Target: glycine cleavage system protein H, from Lentisphaerota: MQIPKNLLYTIEHAWARKNGNTVVIGITDNLQEMLESIEEVELPHKGDELFIGDNCVSIQHPGGFYDLPAPLTGRVTRVNPAIRTSPELVQTSPYKEGWLFEMEFDDSDELEMLLDQATYIEEAEREL
Starting binder: HSRRERRRERRRILAKQAYYELFIIRVLFRVARREIARRGRLSEEVRRELEESAEELDRLVEELAEVDEPSRRGRRGVYKIVIASVRAFLRDN

The predicted pose of the binder on its target:
Amino acid sequence: MQIPKNLLYTIEHAWARKNGNTVVIGITDNLQEMLESIEEVELPHKGDELFIGDNCVSIQHPGGFYDLPAPLTGRVTRVNPAIRTSPELVQTSPYKEGWLFEMEFDDSDELEMLLDQATYIEEAEREL
Amino acid sequence: HSRRERRRERRRILAKQAYYELFIIRVLFRVARREIARRGRLSEEVRRELEESAEELDRLVEELAEVDEPSRRGRRGVYKIVIASVRAFLRDN
Repeated sequence: MQIPKNLLYTIEHAWARKNGNTVVIGITDNLQEMLESIEEVELPHKGDELFIGDNCVSIQHPGGFYDLPAPLTGRVTRVNPAIRTSPELVQTSPYKEGWLFEMEFDDSDELEMLLDQATYIEEAEREL
Repeated sequence: HSRRERRRERRRILAKQAYYELFIIRVLFRVARREIARRGRLSEEVRRELEESAEELDRLVEELAEVDEPSRRGRRGVYKIVIASVRAFLRDN
């Protein structure tokens, strides 16, 4: 699956799509492949306050739980209602229908800590 | 209200600093592994930088404990594991 050019990334395999004052968050195709199968996804709740690095999403897979750290500090504005009943969307459509949640961000400086596509690809290859 | 806002702001600053320090440690591990692969040993400069970053993260974990509420969302446990990993790595190399 192709890694989108117009997204921002974390080394923990989250992607962020900026949309004005908010970002949409999901996981990369690389991460869903590493987890092999996704059994359950626990999302944050609308209104939750997140601090960068906090566990914000918990993904159950055969090896246990993967806790995705929040890429930015801010507040959850909405969550994908389809994920609870259809967690496989995270694997079949990680960059589209498999989005996880949307958040406002408080600190634009944190955006500068995120990786562009080229840097994420380079870092992901080294972690293998 | 004002006390809550100052606590939130302190939590935000500390969380950002801890996450940044973790990123530095990840970079330093990659540099260290490359040095060992190329030269058979870890340089004193990279050793010192790893030690300093682990100590700073350790300090930040203590400060976070003062402003964090206990929750599954907090990452202090992860940071403690990273600190222990750095110290074990330095002991072995």

Every structure and every effect on binding described here is computed, not measured, and may turn out to be mistaken.

### Trial 1: R8K/R30K

On the first helix of the binder, Arg8 forms salt bridges with the target's Glu49 and Asp106. Further along, Arg30 pairs with the target's Glu123 and lies against its Arg126. What happens if both become lysine, which is also positive?

Result: The double swap is predicted to destabilize the complex strongly, so the starting design remains the running best. The variant has no dependable modelled placement, so its new contacts can't be read. Lysine keeps the charge but lacks arginine's broader head, which may matter here; the two swaps can't be told apart.

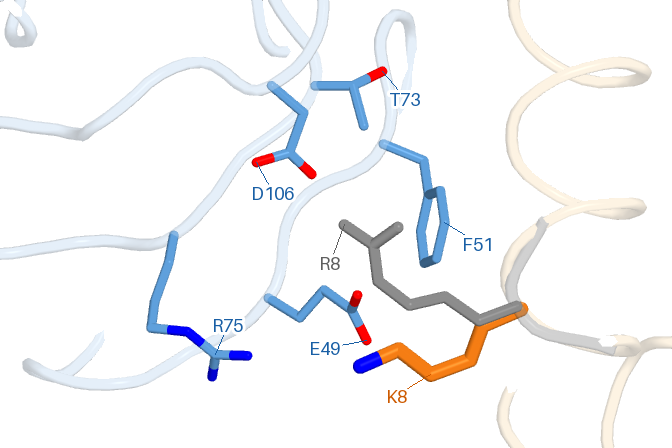
R8K laid onto the earlier pose, with the old side chain gray, the new one orange and the target's Glu49, Phe51, Thr73, Arg75 and Asp106 blue. Each close-up shows one of several predicted models, with close polar atoms joined by dashes; only those that persist from model to model count as bonds in the text.

### Trial 2: R8H/A15E/R72D/R73E

Arg8 is as before, and Ala15, on the same helix, only grazes the target's Phe51 and Ile52. In a binder loop, Arg72 has salt bridges to Glu42 and Asp67, while Arg73 has one to Asp48 and lies along Leu50 and Asp54. Can this region take histidine at 8 and acids at the other three positions?

Result: Predicted affinity falls steeply, and the running best stands. Again no trustworthy pose emerges. The likely reason is charge: the loop's new acids would face a target surface that is already acidic.

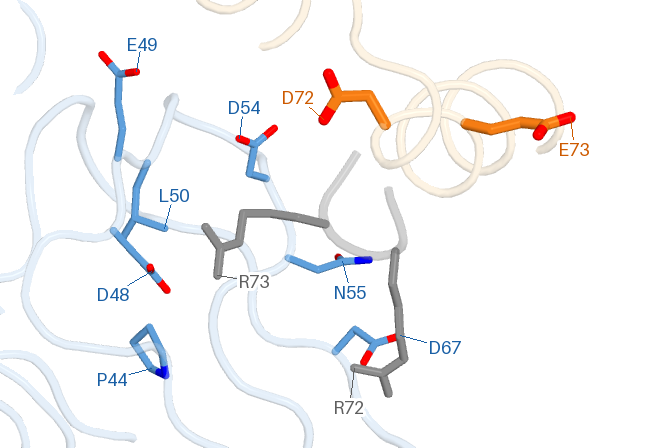
R72D and R73E laid onto the earlier pose, near the target's Pro44, Asp48, Glu49, Leu50, Asp54, Asn55 and Asp67.

### Trial 3: R8K/R30Y/R73H/R75D

The same Arg8, Arg30 and Arg73 change again, now with the loop's Arg75, whose side chain hydrogen-bonds to the target's Asn55 and to the backbone of Gly53. How does the complex respond to lysine, tyrosine, histidine and aspartate in their places?

Result: This variant is predicted to bind worse, though the drop is smaller than in the first two trials. Nothing is carried forward. The new contacts can't be modelled reliably, but less positive charge facing the target's acids is a plausible cause.

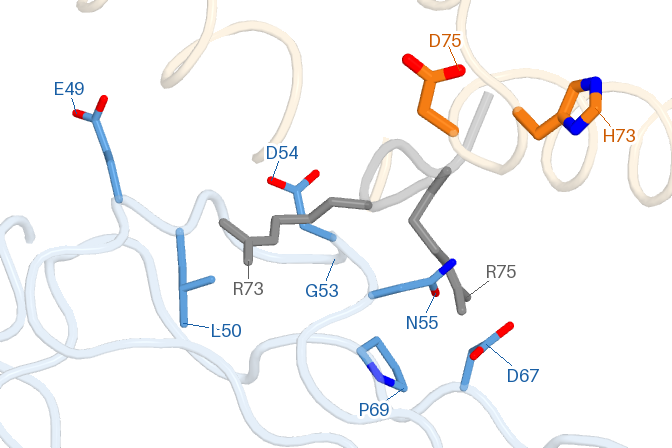
R73H and R75D laid onto the earlier pose, near the target's Glu49, Leu50, Gly53, Asp54, Asn55, Asp67 and Pro69.

### Trial 4: Y19R/V67S

Tyr19, on the first helix, hydrogen-bonds to the target's Glu12 and rests against Ile52, Gly53 and Met113. Val67, on the second helix, has no steady contact with the target. Would arginine at 19, with serine at 67, serve as well?

Result: The pair is predicted to be very harmful, and the running best is unchanged. No firm pose supports a contact-by-contact account. Arginine could still meet Glu12, so the loss of an aromatic ring beside Ile52 and Met113 is the likelier problem, if position 19 is responsible.

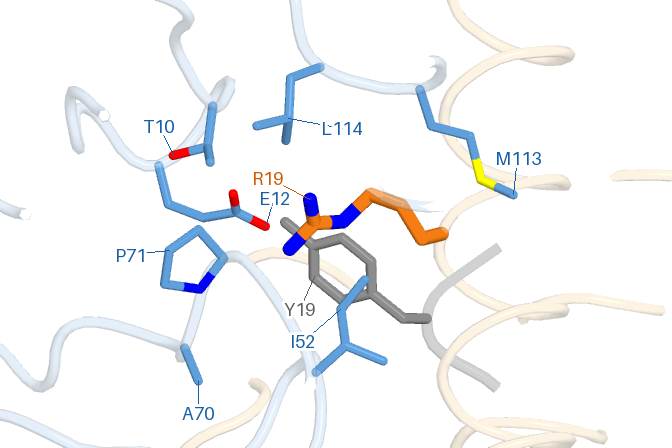
Y19R beside the target's Thr10, Glu12, Ile52, Ala70, Pro71, Met113 and Leu114.

### Trial 5: R12K/F23M

Arg12 lies on the target's Phe51 and Thr73 and forms a salt bridge with Asp107. Phe23, on the same helix, touches nothing steadily. What do lysine at 12 and methionine at 23 do?

Result: Predicted affinity rises, and both swaps are carried into the new running best. Lys12 keeps its contacts with Phe51 and Thr73 and pairs with Asp106 instead of Asp107. Met23 now reaches the target's Ile11, and Tyr20 gains Ile52, while Tyr19 loses Met113. Added nonpolar contact may help, but the swaps aren't separated.

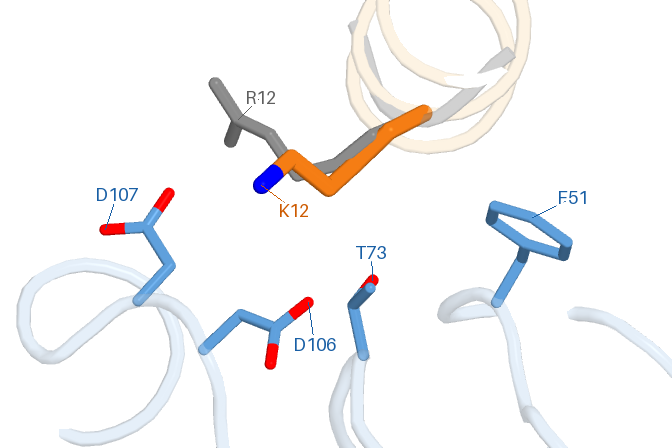
R12K beside the target's Phe51, Thr73, Asp106 and Asp107.

### Trial 6: R30Y/R73Y

In the running best, Arg30 pairs with the target's Glu123. Arg73 pairs with Asp48, touches Leu50, and hydrogen-bonds to the backbone of Asn55 through both its side chain and its own backbone. Can two tyrosines do these jobs?

Result: The complex is predicted to be less stable, and neither tyrosine is kept. Tyr73 actually touches more of the target, including Pro44, Leu50 and Cys56, and hydrogen-bonds to Asp48. Tyr30 hydrogen-bonds to Arg126. What disappears is two salt bridges, plus that of Lys12 with Asp106, so lost charge pairing probably outweighs the added contact.

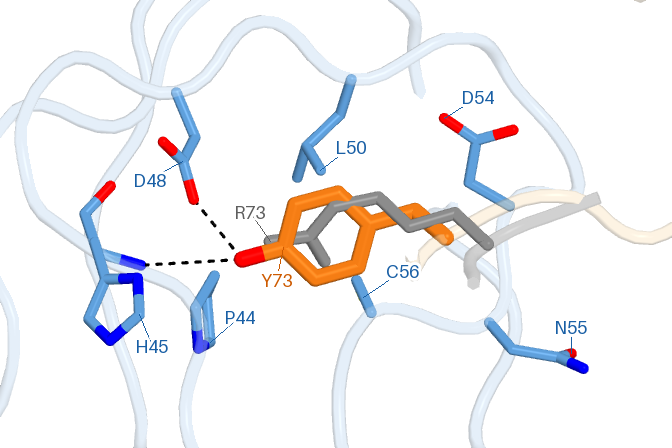
R73Y beside the target's Pro44, His45, Asp48, Leu50, Asp54, Asn55 and Cys56.

### Trial 7: K12R/R75E

Lys12 holds Phe51, Thr73 and Asp106. Arg75 hydrogen-bonds to Asn55 and the backbone of Gly53, and lies close to Asp54 and Pro69. What if position 12 returns to arginine and position 75 turns acidic?

Result: The variant is predicted to bind much worse, leaving the running best in place. Its pose isn't dependable. Glutamate at 75 would put a negative charge near the target's Asp54, a reasonable suspect, though the change at 12 may contribute.

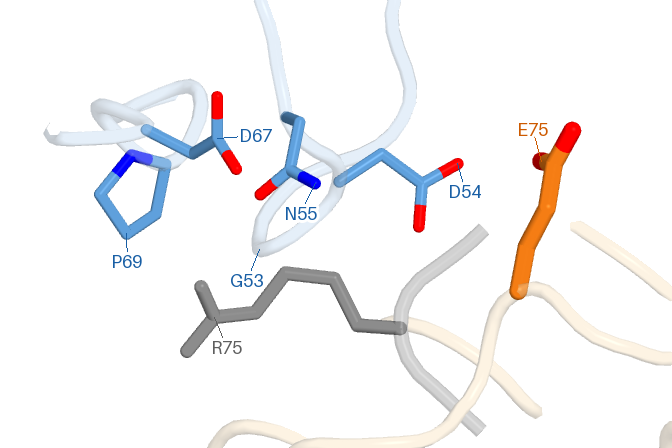
R75E laid onto the earlier pose, near the target's Gly53, Asp54, Asn55, Asp67 and Pro69.

### Trial 8: Y19F/M23E/G74N/R75H

Tyr19 bonds to Glu12 and touches Ile52 and Gly53; Met23 touches Ile11; Gly74 brushes Asp54 and Asn55; Arg75 is as just described. How much changes with phenylalanine, glutamate, asparagine and histidine here?

Result: A great deal: the set is predicted to destabilize the complex strongly, and none of it is kept. The binder shifts on the target. Phe19 loses the hydrogen bond to Glu12, Glu23 sits near that same acid, and His75 keeps only a hydrogen bond from its backbone to Asn55. New salt bridges from Arg33 and Arg76 don't make up for this. Repulsion between Glu23 and Glu12 is one likely contributor.

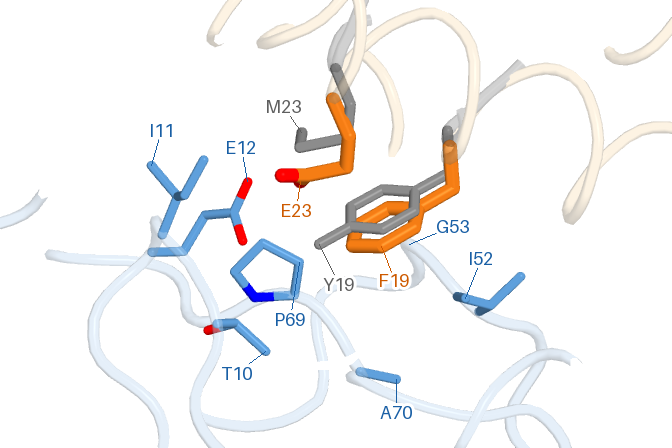
Y19F and M23E beside the target's Thr10, Ile11, Glu12, Ile52, Gly53, Pro69 and Ala70.

### Trial 9: R11W/A15V/K16Y/R73S

Arg11 touches the target's Phe51 and pairs with Asp54. Lys16 pairs with Asp107 and Asp109 and touches Ile52 and Glu110. Ala15 lies between them, and Arg73 pairs with Asp48. Could tryptophan, valine, tyrosine and serine take over at 11, 15, 16 and 73?

Result: Predicted affinity falls by a large margin, and the running best holds. No reliable pose shows where the new side chains go. Three positive charges vanish opposite acidic residues, which probably accounts for part of the loss.

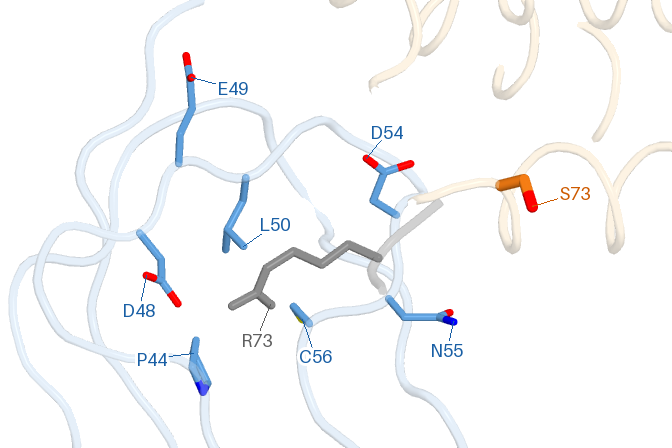
R73S laid onto the earlier pose, near the target's Pro44, Asp48, Glu49, Leu50, Asp54, Asn55 and Cys56.

### Trial 10: A15S/L22Y

Ala15 only grazes Phe51 and Ile52, and Leu22 has no steady contact. Both are on the first helix. What do a small hydroxyl at 15 and a tyrosine at 22 bring?

Result: The pair is predicted to be helpful, and both swaps join the running best. Ser15 hydrogen-bonds to the target's Asp54 and the backbone of Ile52, while Tyr22 just brushes Glu12. Arg30 and Arg34 also engage Glu123. The new polar contacts at 15 are a likely source of the gain, though the swaps arrive together.

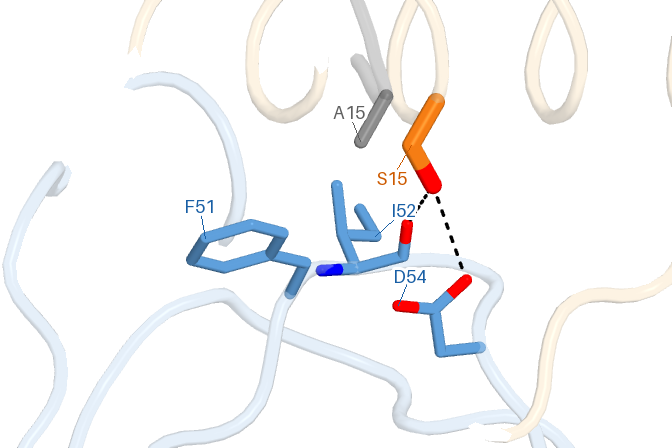
A15S beside the target's Phe51, Ile52 and Asp54.

### Trial 11: K12R/S15A/M23F/I83V

Three earlier changes are reversed here: Lys12, on Phe51 and Thr73; Ser15, with its two hydrogen bonds; and Met23, lightly touching Ile11. Ile83, on the third helix, makes no steady contact and becomes valine. Does the complex notice?

Result: It does; the set is predicted to be very harmful, and the running best keeps its residues. Ala15 loses both hydrogen bonds and Arg12 loses Thr73. Phe23 gains Ile11 and Leu115, so not every contact worsens. The lost polar contacts at 15 may explain part of the drop.

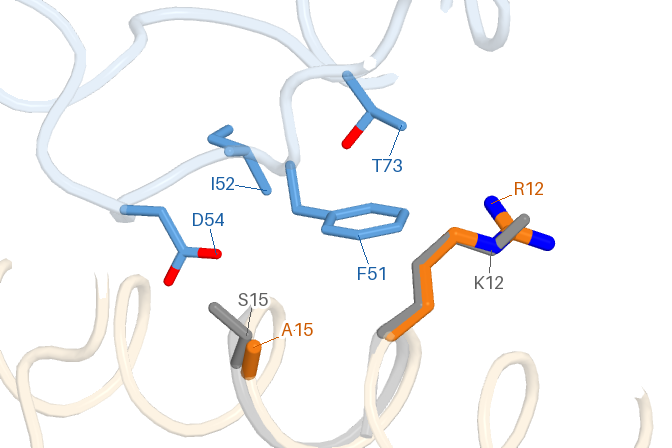
K12R and S15A beside the target's Phe51, Ile52, Asp54 and Thr73.

### Trial 12: K16E/Y20L/R72M/R73K

Lys16 pairs with the target's Asp107 and Glu110. Tyr20 lies on Ile52 and Met113. Arg72 pairs with Glu49 and touches Phe51, and Arg73 pairs with Asp67 and bonds to Asn55 through its backbone. What follows from glutamate, leucine, methionine and lysine?

Result: The variant is predicted to bind far worse, and nothing is carried forward. Glu16 now sits close to Asp107 and Glu110, like charge against like. Leu20 barely reaches Met113, Met72 touches nothing steadily, and Lys73 only skims Asn55. Charge repulsion at 16 is a likely contributor among several losses.

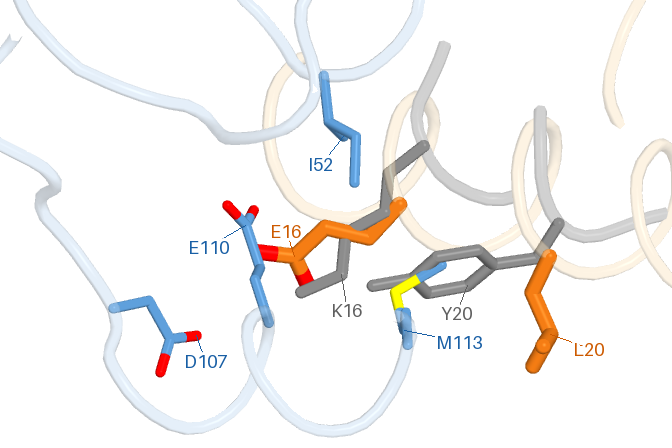
K16E and Y20L beside the target's Ile52, Asp107, Glu110 and Met113.

### Trial 13: R11K/I24R/R72Q/G74T

Arg11 pairs with Asp54, and Arg72 with Glu49 while touching Phe51. Gly74 brushes Asp54 and Asn55, and Ile24 has no steady contact. How does the complex fare with lysine, arginine, glutamine and threonine?

Result: The set is predicted to stabilize the complex, and all four swaps enter the running best. Lys11 keeps the salt bridge to Asp54 and adds Phe51. Gln72 keeps Phe51 but gives up Glu49, Thr74 only brushes Asp54, and Arg24 touches nothing. Elsewhere, Lys16 and Met23 gain Met113, while Lys16 and Tyr20 lose Ile52. With gains and losses mixed, the contacts don't single out a cause.

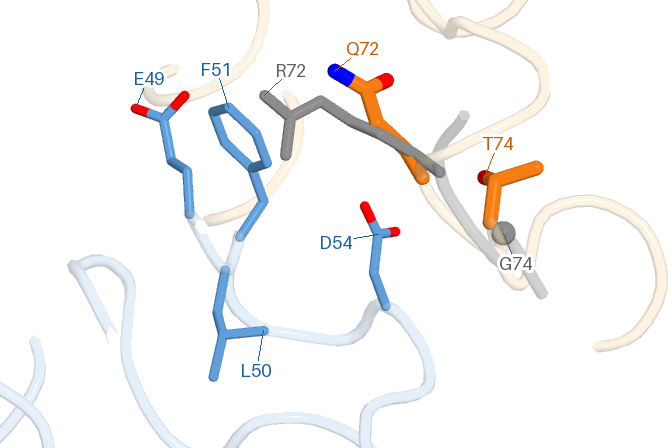
R72Q and G74T beside the target's Glu49, Leu50, Phe51 and Asp54.

### Trial 14: S15T/R26H

In the running best's new model, Ser15 merely grazes Phe51 and Ile52, its hydrogen bonds no longer seen. Arg26 rests on the target's Ile11. What does one extra methyl at 15, with histidine at 26, do?

Result: Predicted affinity drops sharply, so serine and arginine stay. Yet Thr15 touches Phe51 more fully and His26 still reaches Ile11. Contacts fade elsewhere: Arg8 with Phe51, Met23 with Met113, Val27 with Glu123. These shifts don't clearly explain so large a loss.

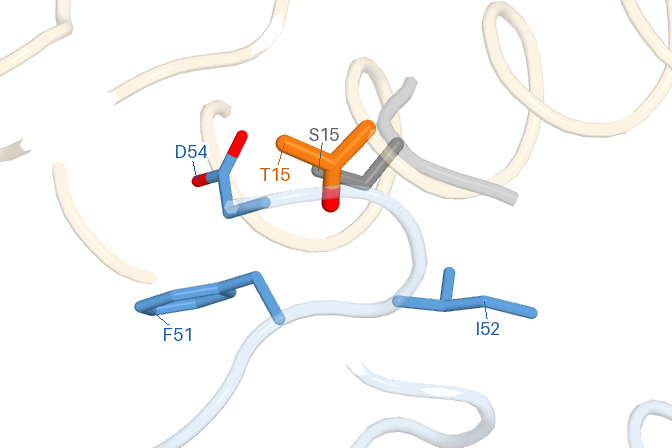
S15T beside the target's Phe51, Ile52 and Asp54.

### Trial 15: R8K/S15Y

Arg8 pairs with Glu49 and Asp106 and touches Phe51, despite lying near the target's own Arg75. Ser15 is as before. What if lysine replaces the first and a large aromatic the second?

Result: The double swap is predicted to be strongly destabilizing, and the running best remains. Lys8 keeps Glu49 but loses Asp106 and Phe51. Tyr15 gains Phe51 and a hydrogen bond to Asp54, yet Lys11 loses its salt bridge to that same aspartate. The reduced charge pairing is a plausible reason.

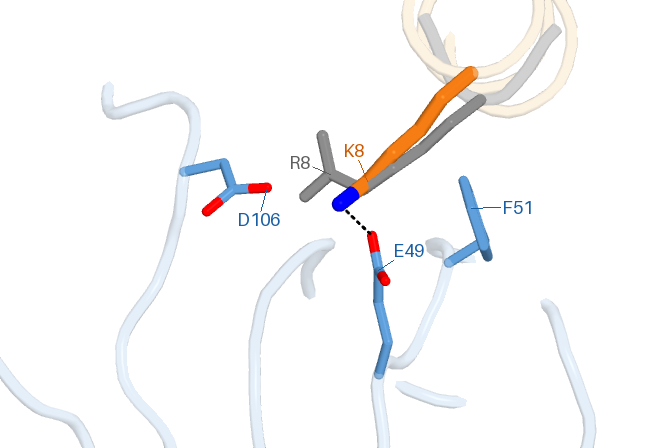
R8K beside the target's Glu49, Phe51 and Asp106.

### Trial 16: R73K/R75N

In the loop, Arg73 contacts Asn55, partly through a backbone-to-backbone hydrogen bond. Arg75 pairs with Glu12 and touches Gly53, Asn55 and Pro69. Are lysine and asparagine adequate stand-ins?

Result: The pair is predicted to be harmless, with affinity about the same, and the running best is left as it is. Lys73 keeps both contacts with Asn55. Asn75 loses the salt bridge to Glu12 but hydrogen-bonds to Asn55 and the backbone of Gly53, which may balance the loss.

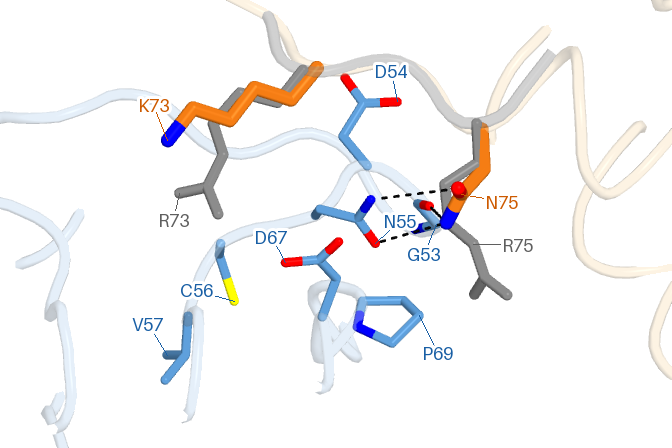
R73K and R75N beside the target's Gly53, Asp54, Asn55, Cys56, Val57, Asp67 and Pro69.

### Trial 17: R8K/K12R/Y22M/R26K

Arg8 and Lys12 both pair with Asp106 and touch Phe51. Tyr22 brushes Ile11 and Glu12, and Arg26 rests on Ile11. What if the first two trade residue types, while 22 becomes methionine and 26 lysine?

Result: The variant is predicted to bind much worse, and none of its swaps is adopted. Lys8 and Arg12 both lose Asp106, Met22 only brushes Glu12, and Lys26 keeps Ile11. Lys16 and Met23 also lose Met113. Weaker charge pairing around Asp106 is a likely part of the cause.

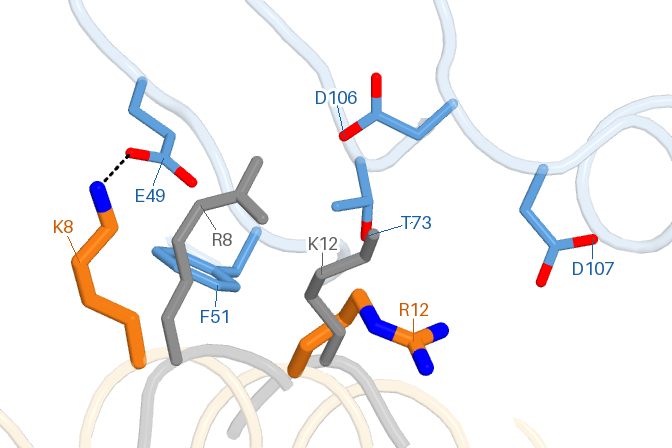
R8K and K12R beside the target's Glu49, Phe51, Thr73, Asp106 and Asp107.

### The final design

The overall best is the design from trial 13, carrying R11K/R12K/A15S/L22Y/F23M/I24R/R72Q/G74T. It is predicted to bind far better than the starting design.

Final binder: HSRRERRRERKKILSKQAYYEYMRIRVLFRVARREIARRGRLSEEVRRELEESAEELDRLVEELAEVDEPSQRTRRGVYKIVIASVRAFLRDN

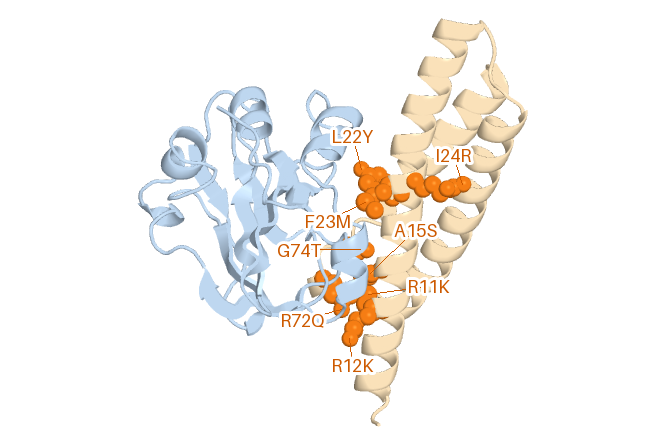
The whole final complex, with the target pale blue, the binder pale orange and the side chains that differ from the start shown as orange spheres.

### What this target wants from a binder

The target presents many acids, and the predictions favor a first helix that meets them with positive charge. Arginine suits position 8, where every variant with lysine or histidine fares worse, though always alongside other swaps. Lysine is favored at 11 and 12, and also at 16, where glutamate and tyrosine both appear in losing sets. Arginine at 30 is the safer choice over lysine or tyrosine.

Between these charges, the helix needs side chains that suit the target's less polar patches. Tyrosine is favored at 19 and 20, near Ile52 and Met113, and methionine at 23, near Ile11 and Met113. Position 15 seems to want something small and polar: serine arrives with a gain, while alanine, threonine, valine, tyrosine and glutamate all sit in losing combinations. Arginine at 26 outlasts histidine and lysine, for reasons the contacts don't settle.

The loop is more forgiving in places. Glutamine at 72 and threonine at 74 come with a gain, and lysine at 73 with asparagine at 75 is predicted to cost little. Acids at 72, 73 or 75 appear only in losing sets and are best avoided, as is acid at 15, 16 or 23. Because every trial joins several swaps, these are preferences to test one at a time, not settled rules.